Q: An arginine stands out from one helix of the target, ribonuclease VapC from the Terrabacteria group, and meets acidic side chains on an 81-residue minibinder.

The target sequence is: MFLLDTNVISELFRPIPNPAVLAWYDQTPKRELFLSAITVAELDQGVALLPEGRRKEGLRAAVTTLVEMDFRDRVLSFDLEAAWQYGVLVEARSRQGLSVSVNDALIAAIALSRRCVVVTRNQKDFCGVAALQIFNPFEAAESGDADGSDD

The starting binder is: QKYEYLKFLSKYSFSLFYLLAKKLFEKADEEDKEEIEEVLEKMEKVRKRLRENGTDEFDDDDEDVLDEAIEVYLEHKEILK

This is the structural model for those sequences.
Amino acid sequence: MFLLDTNVISELFRPIPNPAVLAWYDQTPKRELFLSAITVAELDQGVALLPEGRRKEGLRAAVTTLVEMDFRDRVLSFDLEAAWQYGVLVEARSRQGLSVSVNDALIAAIALSRRCVVVTRNQKDFCGVAALQIFNPFEAAESGDADGSDD
Amino acid sequence: QKYEYLKFLSKYSFSLFYLLAKKLFEKADEEDKEEIEEVLEKMEKVRKRLRENGTDEFDDDDEDVLDEAIEVYLEHKEILK
Repeated sequence: MFLLDTNVISELFRPIPNPAVLAWYDQTPKRELFLSAITVAELDQGVALLPEGRRKEGLRAAVTTLVEMDFRDRVLSFDLEAAWQYGVLVEARSRQGLSVSVNDALIAAIALSRRCVVVTRNQKDFCGVAALQIFNPFEAAESGDADGSDD
Repeated sequence: QKYEYLKFLSKYSFSLFYLLAKKLFEKADEEDKEEIEEVLEKMEKVRKRLRENGTDEFDDDDEDVLDEAIEVYLEHKEILK
């Protein structure tokens, strides 16, 4: 089970996605691909901040279709089991003097409770959690920018 | 704020609408496939140009293609159910 971080989903939406990320996404069985409700909330926030108009209407409908059709029954909630993992995770990182964003901690807690591999560009945001499995699909693109474009 | 909106749509929605247009094409009847195919061809030209120029930034013509893709999606999205 692969739990996709927001940065991975956002990469897939770019006009020219990273080829390694796209190839990994395309070759991975859809039944193995999951979103957290935290990621859905972050996507929805991005839509909500757009000016009113056809573009906002279109993007809202498209995000809804992606979630309800491509990830139907594969959106993981922050439930009570994840809540118990959250406390353990925060305690362990605090003992190491490491801070973590609330949203990243919620995603990690969901992944621990459901035994998911977190798929992310930013492995450093999830470090210090020994039981957490992490996969970075961007690593195959270590030479950086295609054709010299900047981030 | 307007600049943020344009960057968000051009950077974070183009491939989503491209993927959705491909799904629509697979499921559409013959009458609708031609319109969907036309927008897919326009979108492929945008992607090819961006790759050749090494840029992720849209110009006004690219924005028009994105608007057309959004309209095609909104018109046909019920097919995906």

What are the verdicts on its mutants based on?

A: Every structure and binding outcome here is computed by structure prediction, and none is measured. Each mutant is built from the running best and compared with it.

Q: Binder Y73, in helix 4, rests on target A61 and A62 and hydrogen-bonds to T65 and the A61 backbone. Y to V at position 73: keep or toss?

A: Toss; predicted binding worsens. Valine finds no steady contact and the binder shifts its pose, probably because the short side chain cannot cover the alanines as a ring does.

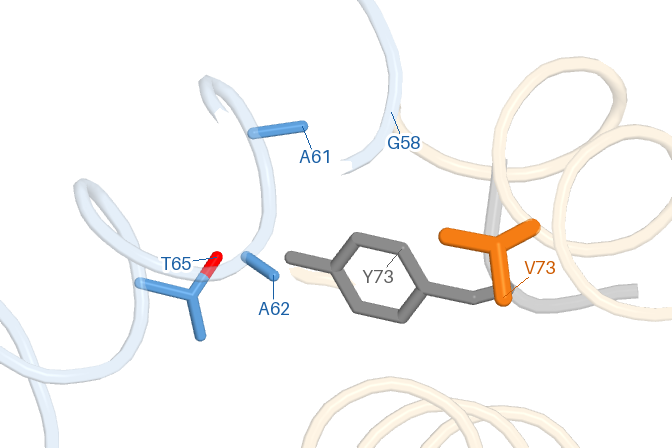
Y to V at position 73, with the old side chain gray, the new one orange, and target G58, A61, A62 and T65 blue. Here and below, any dashes link polar atoms that lie close in one sampled model; the text follows the consensus of the predictions, so the two can differ.

Q: In binder helix 1, E4 has no steady contact, while Y5 leans on target L50 and P51. What are E to L at position 4 and Y to H at position 5 likely to do to binding together?

A: Likely enhance it, so this becomes the running best. Neither new residue touches the target steadily, so the contacts don't explain the gain, and this mutant cannot separate the two substitutions.

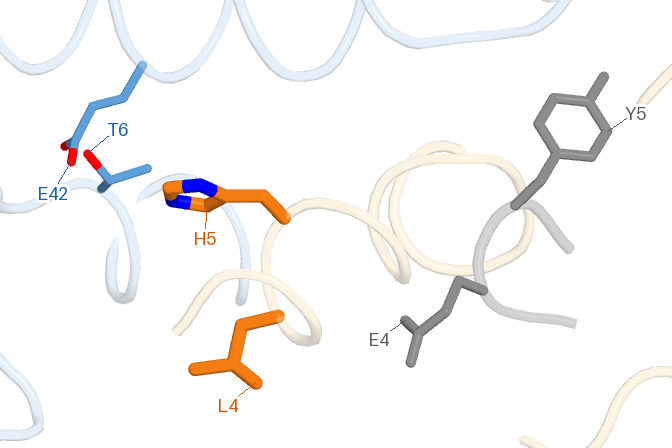
E to L at position 4 and Y to H at position 5 near target T6 and E42, with the old binder laid onto the new pose.

Q: Binder L74, in helix 4, lies against target E57 and G58. With L to F at position 74, would binding get stronger?

A: No, it is predicted to weaken greatly. The ring also reaches target R54, but binder Y73 and S15 each lose a hydrogen bond to the target backbone. The extra bulk may disturb how the binder sits.

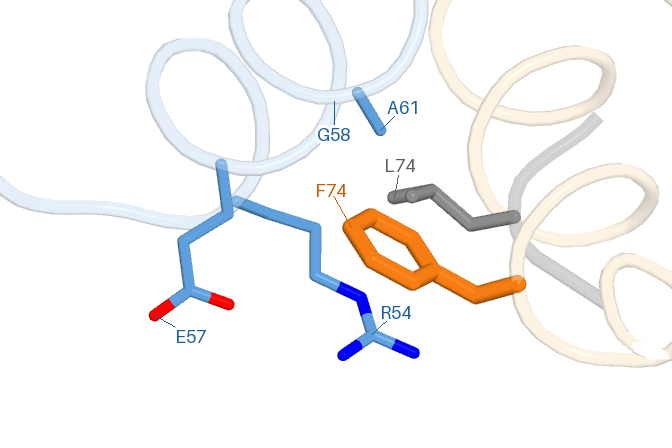
L to F at position 74, beside target R54, E57, G58 and A61.

Q: Binder L20, in helix 2, touches target A62 and T65. L to W at position 20: keep or toss?

A: Toss; modelled binding worsens. Tryptophan retains both contacts and adds target L66, but may be too large to fit comfortably between the helices.

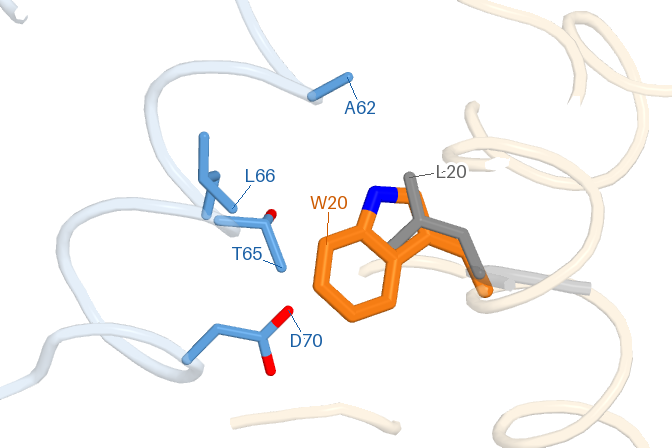
L to W at position 20, facing target A62, T65, L66 and D70.

Q: Binder L66, in helix 4, only grazes target R55. What's L to A at position 66 likely to do to binding?

A: Likely diminish it. Alanine has no steady contact, and binder E63 loses its backbone hydrogen bond to target R55. This position seems to need enough side chain to reach the arginine.

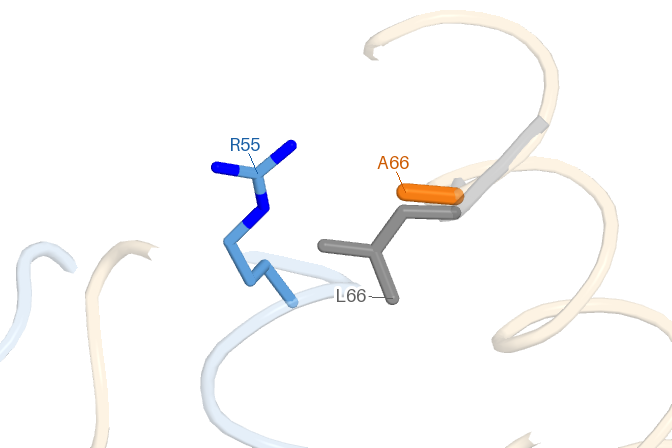
L to A at position 66, near target R55.

Q: Binder R47, in helix 3, brushes target P15 and I16. If the binder carried R to L at position 47, would it bind more strongly?

A: No, it is expected to bind more weakly. Leucine settles against target P15, and binder K2 gains salt bridges with target D5 and D104, so the contacts leave the decline unexplained.

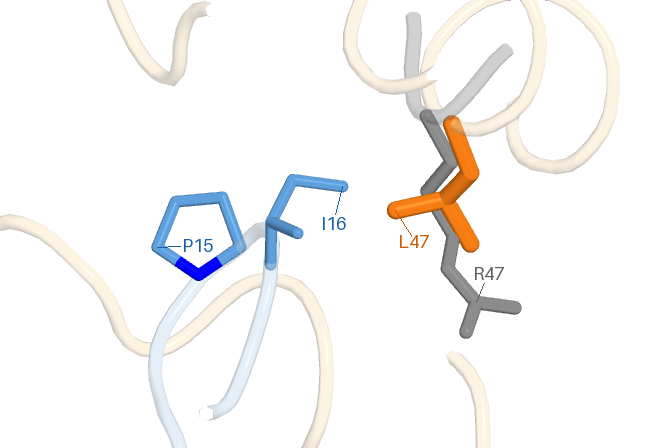
R to L at position 47, beside target P15 and I16.

Q: Binder L16, in helix 2, nestles against target F13 and A62, while binder R47 skims target P15 and I16. L to S at position 16 with R to Y at position 47: keep or toss?

A: Toss; computed binding worsens. Neither new residue holds a contact, and the pose shifts. Losing a hydrophobic side chain beside target F13 is a plausible cause, though either substitution could be responsible.

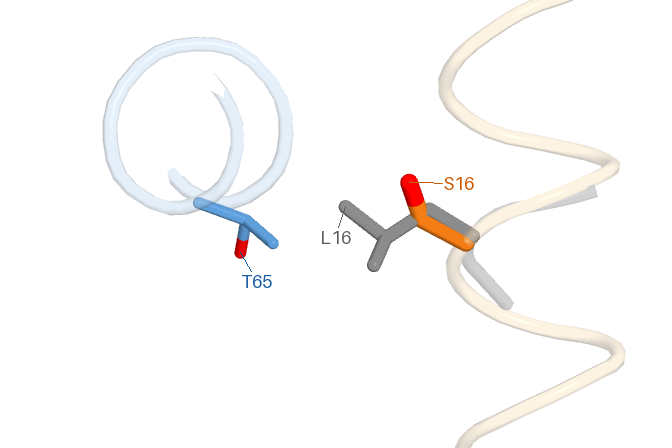
L to S at position 16 near target T65, with the old binder laid onto the new pose.

Q: In helix 2, binder F17 covers target G58, L59 and A62, and binder K23 forms a salt bridge with target D70. What are F to M at position 17 and K to Q at position 23 likely to do to binding?

A: Likely diminish it sharply. The binder can no longer be placed with confidence, so its contacts are unknown. The loss of the ring, the charge or both may be to blame.

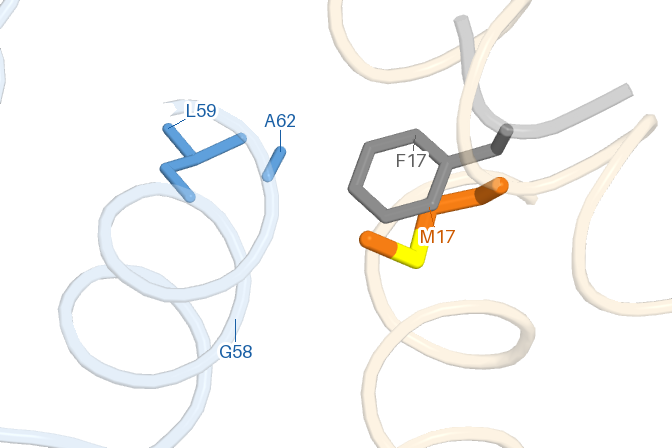
F to M at position 17, with target G58, L59 and A62.

Q: The binder's terminal K81 just reaches target M69. With K to Y at position 81, would binding get stronger?

A: No, it is predicted to weaken instead. Tyrosine lies against target M69 and hydrogen-bonds to T65, added contacts that don't account for the result.

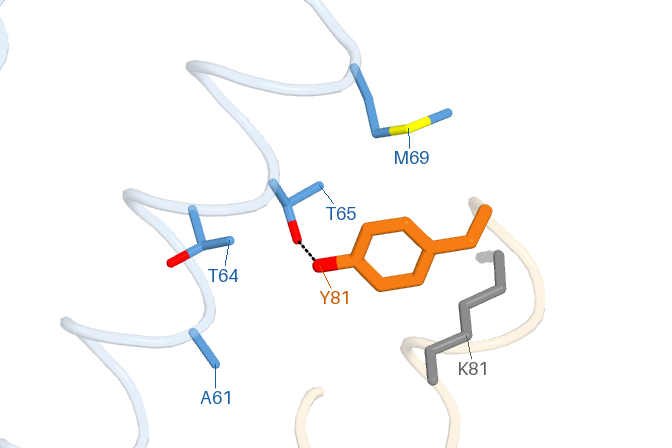
K to Y at position 81, near target A61, T64, T65 and M69.

Q: Binder Y73 still covers target A61 and A62, with hydrogen bonds to T65 and the A61 backbone. Y to F at position 73: keep or toss?

A: Keep; predicted binding improves, making this the running best. Phenylalanine gives up the hydrogen bonds but stays on both alanines. Taken with the valine mutant, this suggests that the patch suits a hydrophobic ring, and that burying the hydroxyl costs more than its bonds repay.

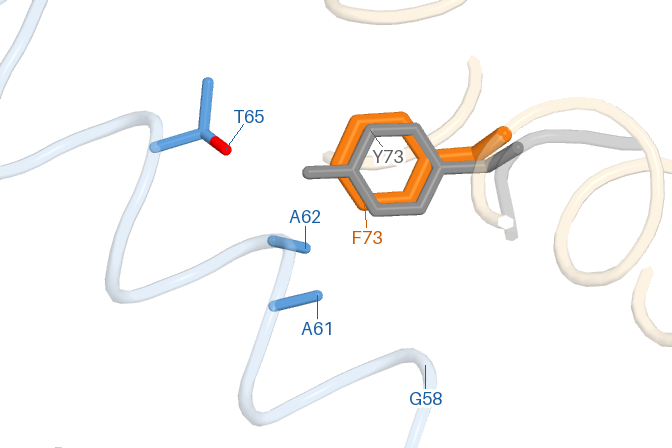
Y to F at position 73, facing target G58, A61, A62 and T65.

Q: Binder S15, early in helix 2, touches target F13, shares a backbone hydrogen bond with it, and bonds to the backbone of target R14 and P15. What's S to V at position 15 likely to do to binding?

A: Likely diminish it. Valine touches the same residues but makes none of those hydrogen bonds. It branches close to the main chain, which may obstruct the backbone pairing with target F13.

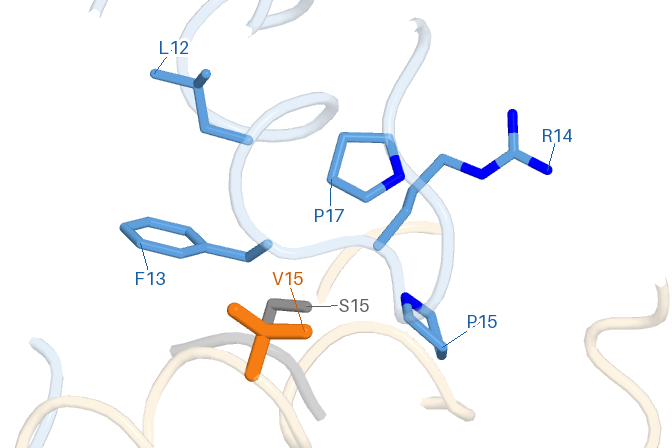
S to V at position 15, among target L12, F13, R14, P15 and P17.

Q: Suppose that same serine, bonded to target F13, R14 and P15, becomes aromatic. With S to F at position 15, would binding get stronger?

A: No, modelled binding stays about the same, and the running best keeps serine. Phenylalanine preserves the backbone bond to target F13 and contacts L12, F13, P17 and L22. That packing may offset the lost bonds to target R14 and P15.

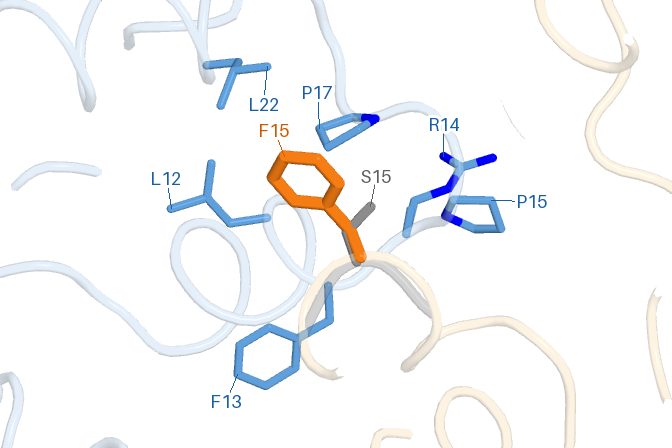
S to F at position 15, among target L12, F13, R14, P15, P17 and L22.

Q: Binder H5 has no steady partner on the target. H to Y at position 5, restoring the original residue: keep or toss?

A: Toss; computed binding worsens. Tyrosine only skims target T6, E42 and G46, which offers no clear reason. Since binder L4 stays in place, the reversal suggests that histidine contributes to the earlier paired gain.

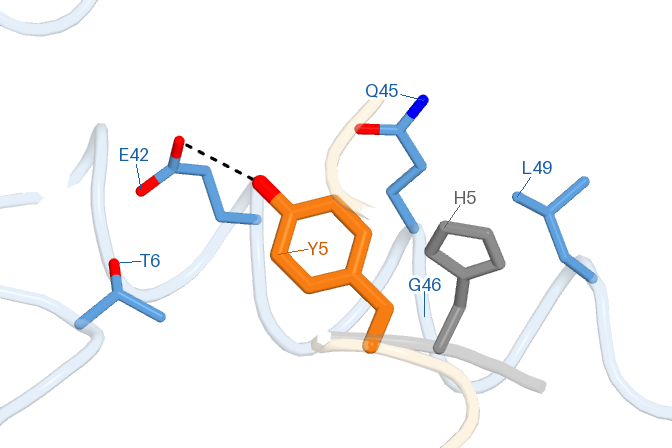
H to Y at position 5, near target T6, E42, Q45, G46 and L49.

Q: Binder I70, in helix 4, presses against target R55. What's I to T at position 70 likely to do to binding?

A: Likely diminish it. Threonine makes only glancing contact with target R54, R55 and G58. Arginine has a hydrocarbon stem beneath its charged tip, and the larger, nonpolar isoleucine probably supports that stem better.

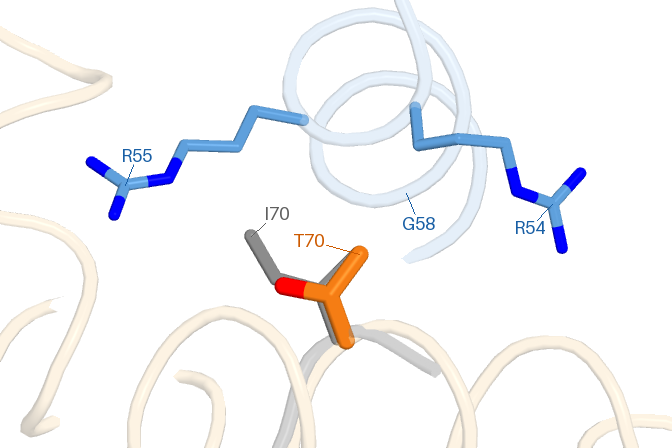
I to T at position 70, beside target R54, R55 and G58.

Q: Binder E63, also in helix 4, makes a salt bridge and a backbone hydrogen bond with target R55. If the binder carried E to R at position 63, would it bind more strongly?

A: No, it is expected to bind far more weakly. Both interactions disappear, and the new arginine scarcely meets target R55. Reversing the charge probably turns attraction into repulsion.

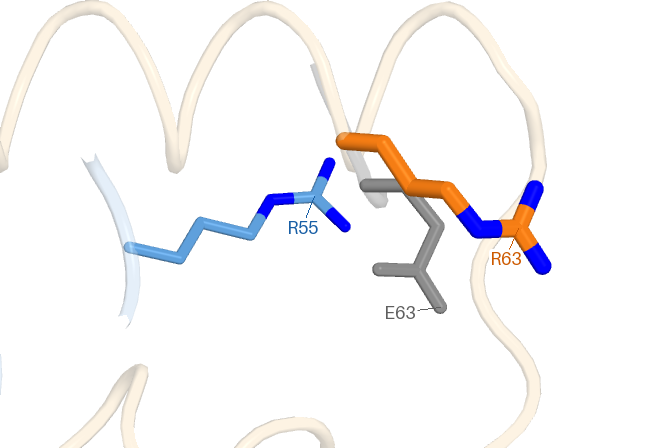
E to R at position 63, facing target R55.

Q: Binder L16 sits against target F13 and A62. L to F at position 16: keep or toss?

A: Toss; predicted binding worsens greatly. The ring retains those contacts and adds target L66, but neighbouring binder S15 loses its packing and backbone bond with target F13. The larger side chain may push that stretch out of register.

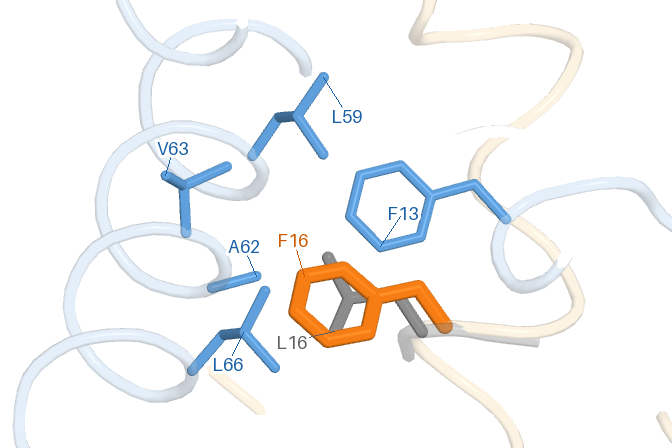
L to F at position 16, among target F13, L59, A62, V63 and L66.

Q: Binder L66 is still at the fringe of target R55. What's L to Y at position 66 likely to do to binding?

A: Likely enhance it, and this becomes the running best. Tyrosine rests against target R55, while binder F8 gains contact with target T6 and E42. Binder E63 loses its backbone bond to the arginine, as it does in the alanine mutant, so the difference probably lies in the broad ring supporting that side chain.

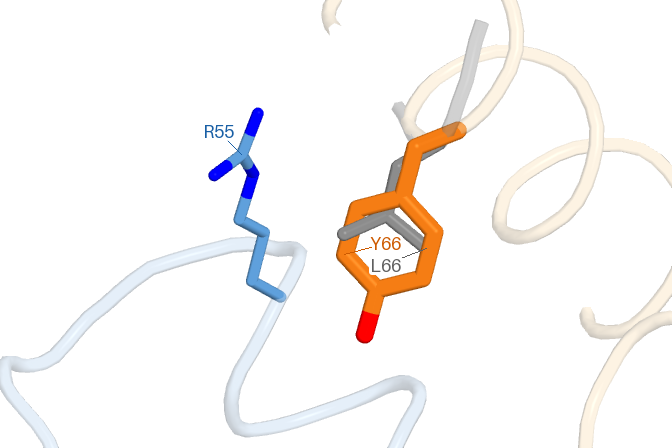
L to Y at position 66, beside target R55.

Q: Which design is best overall?

A: The one carrying E to L at position 4, Y to H at position 5, L to Y at position 66 and Y to F at position 73. Its predicted binding is far better than the starting binder's, and its interface is modelled with confidence.

Its sequence is: QKYLHLKFLSKYSFSLFYLLAKKLFEKADEEDKEEIEEVLEKMEKVRKRLRENGTDEFDDDDEDVYDEAIEVFLEHKEILK

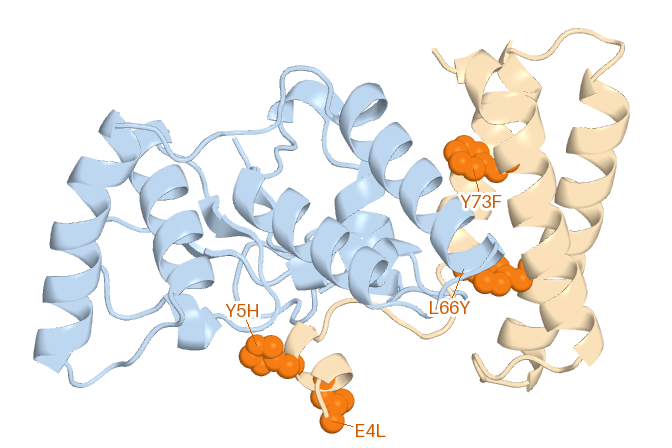
The whole final complex, with the target pale blue, the binder pale orange, and side chains that differ from the start as orange spheres.

Q: What does this target want from a binder?

A: The predictions favor surrounding target R55 with negative charge, from binder E63 and D67, and with packing, from an aromatic ring at position 66 and isoleucine at 70. Further salt bridges join binder E71 to target R54 and binder K23 to target D70, though neither is tested alone.

The target's small G58, A61 and A62 leave room for well-fitted hydrophobic side chains, here binder F17 and F73 with leucines at 16, 20 and 74. Near target F13, the predictions favor a residue at binder position 15 that preserves backbone pairing, as serine and phenylalanine do. At binder position 5 they prefer histidine to tyrosine, for no evident reason.

They disfavor a positive charge at binder position 63, smaller side chains at 66, 70 and 73, valine at 15, and bulky aromatics at 16, 20 and 74, where touching more of the target comes with weaker predicted binding.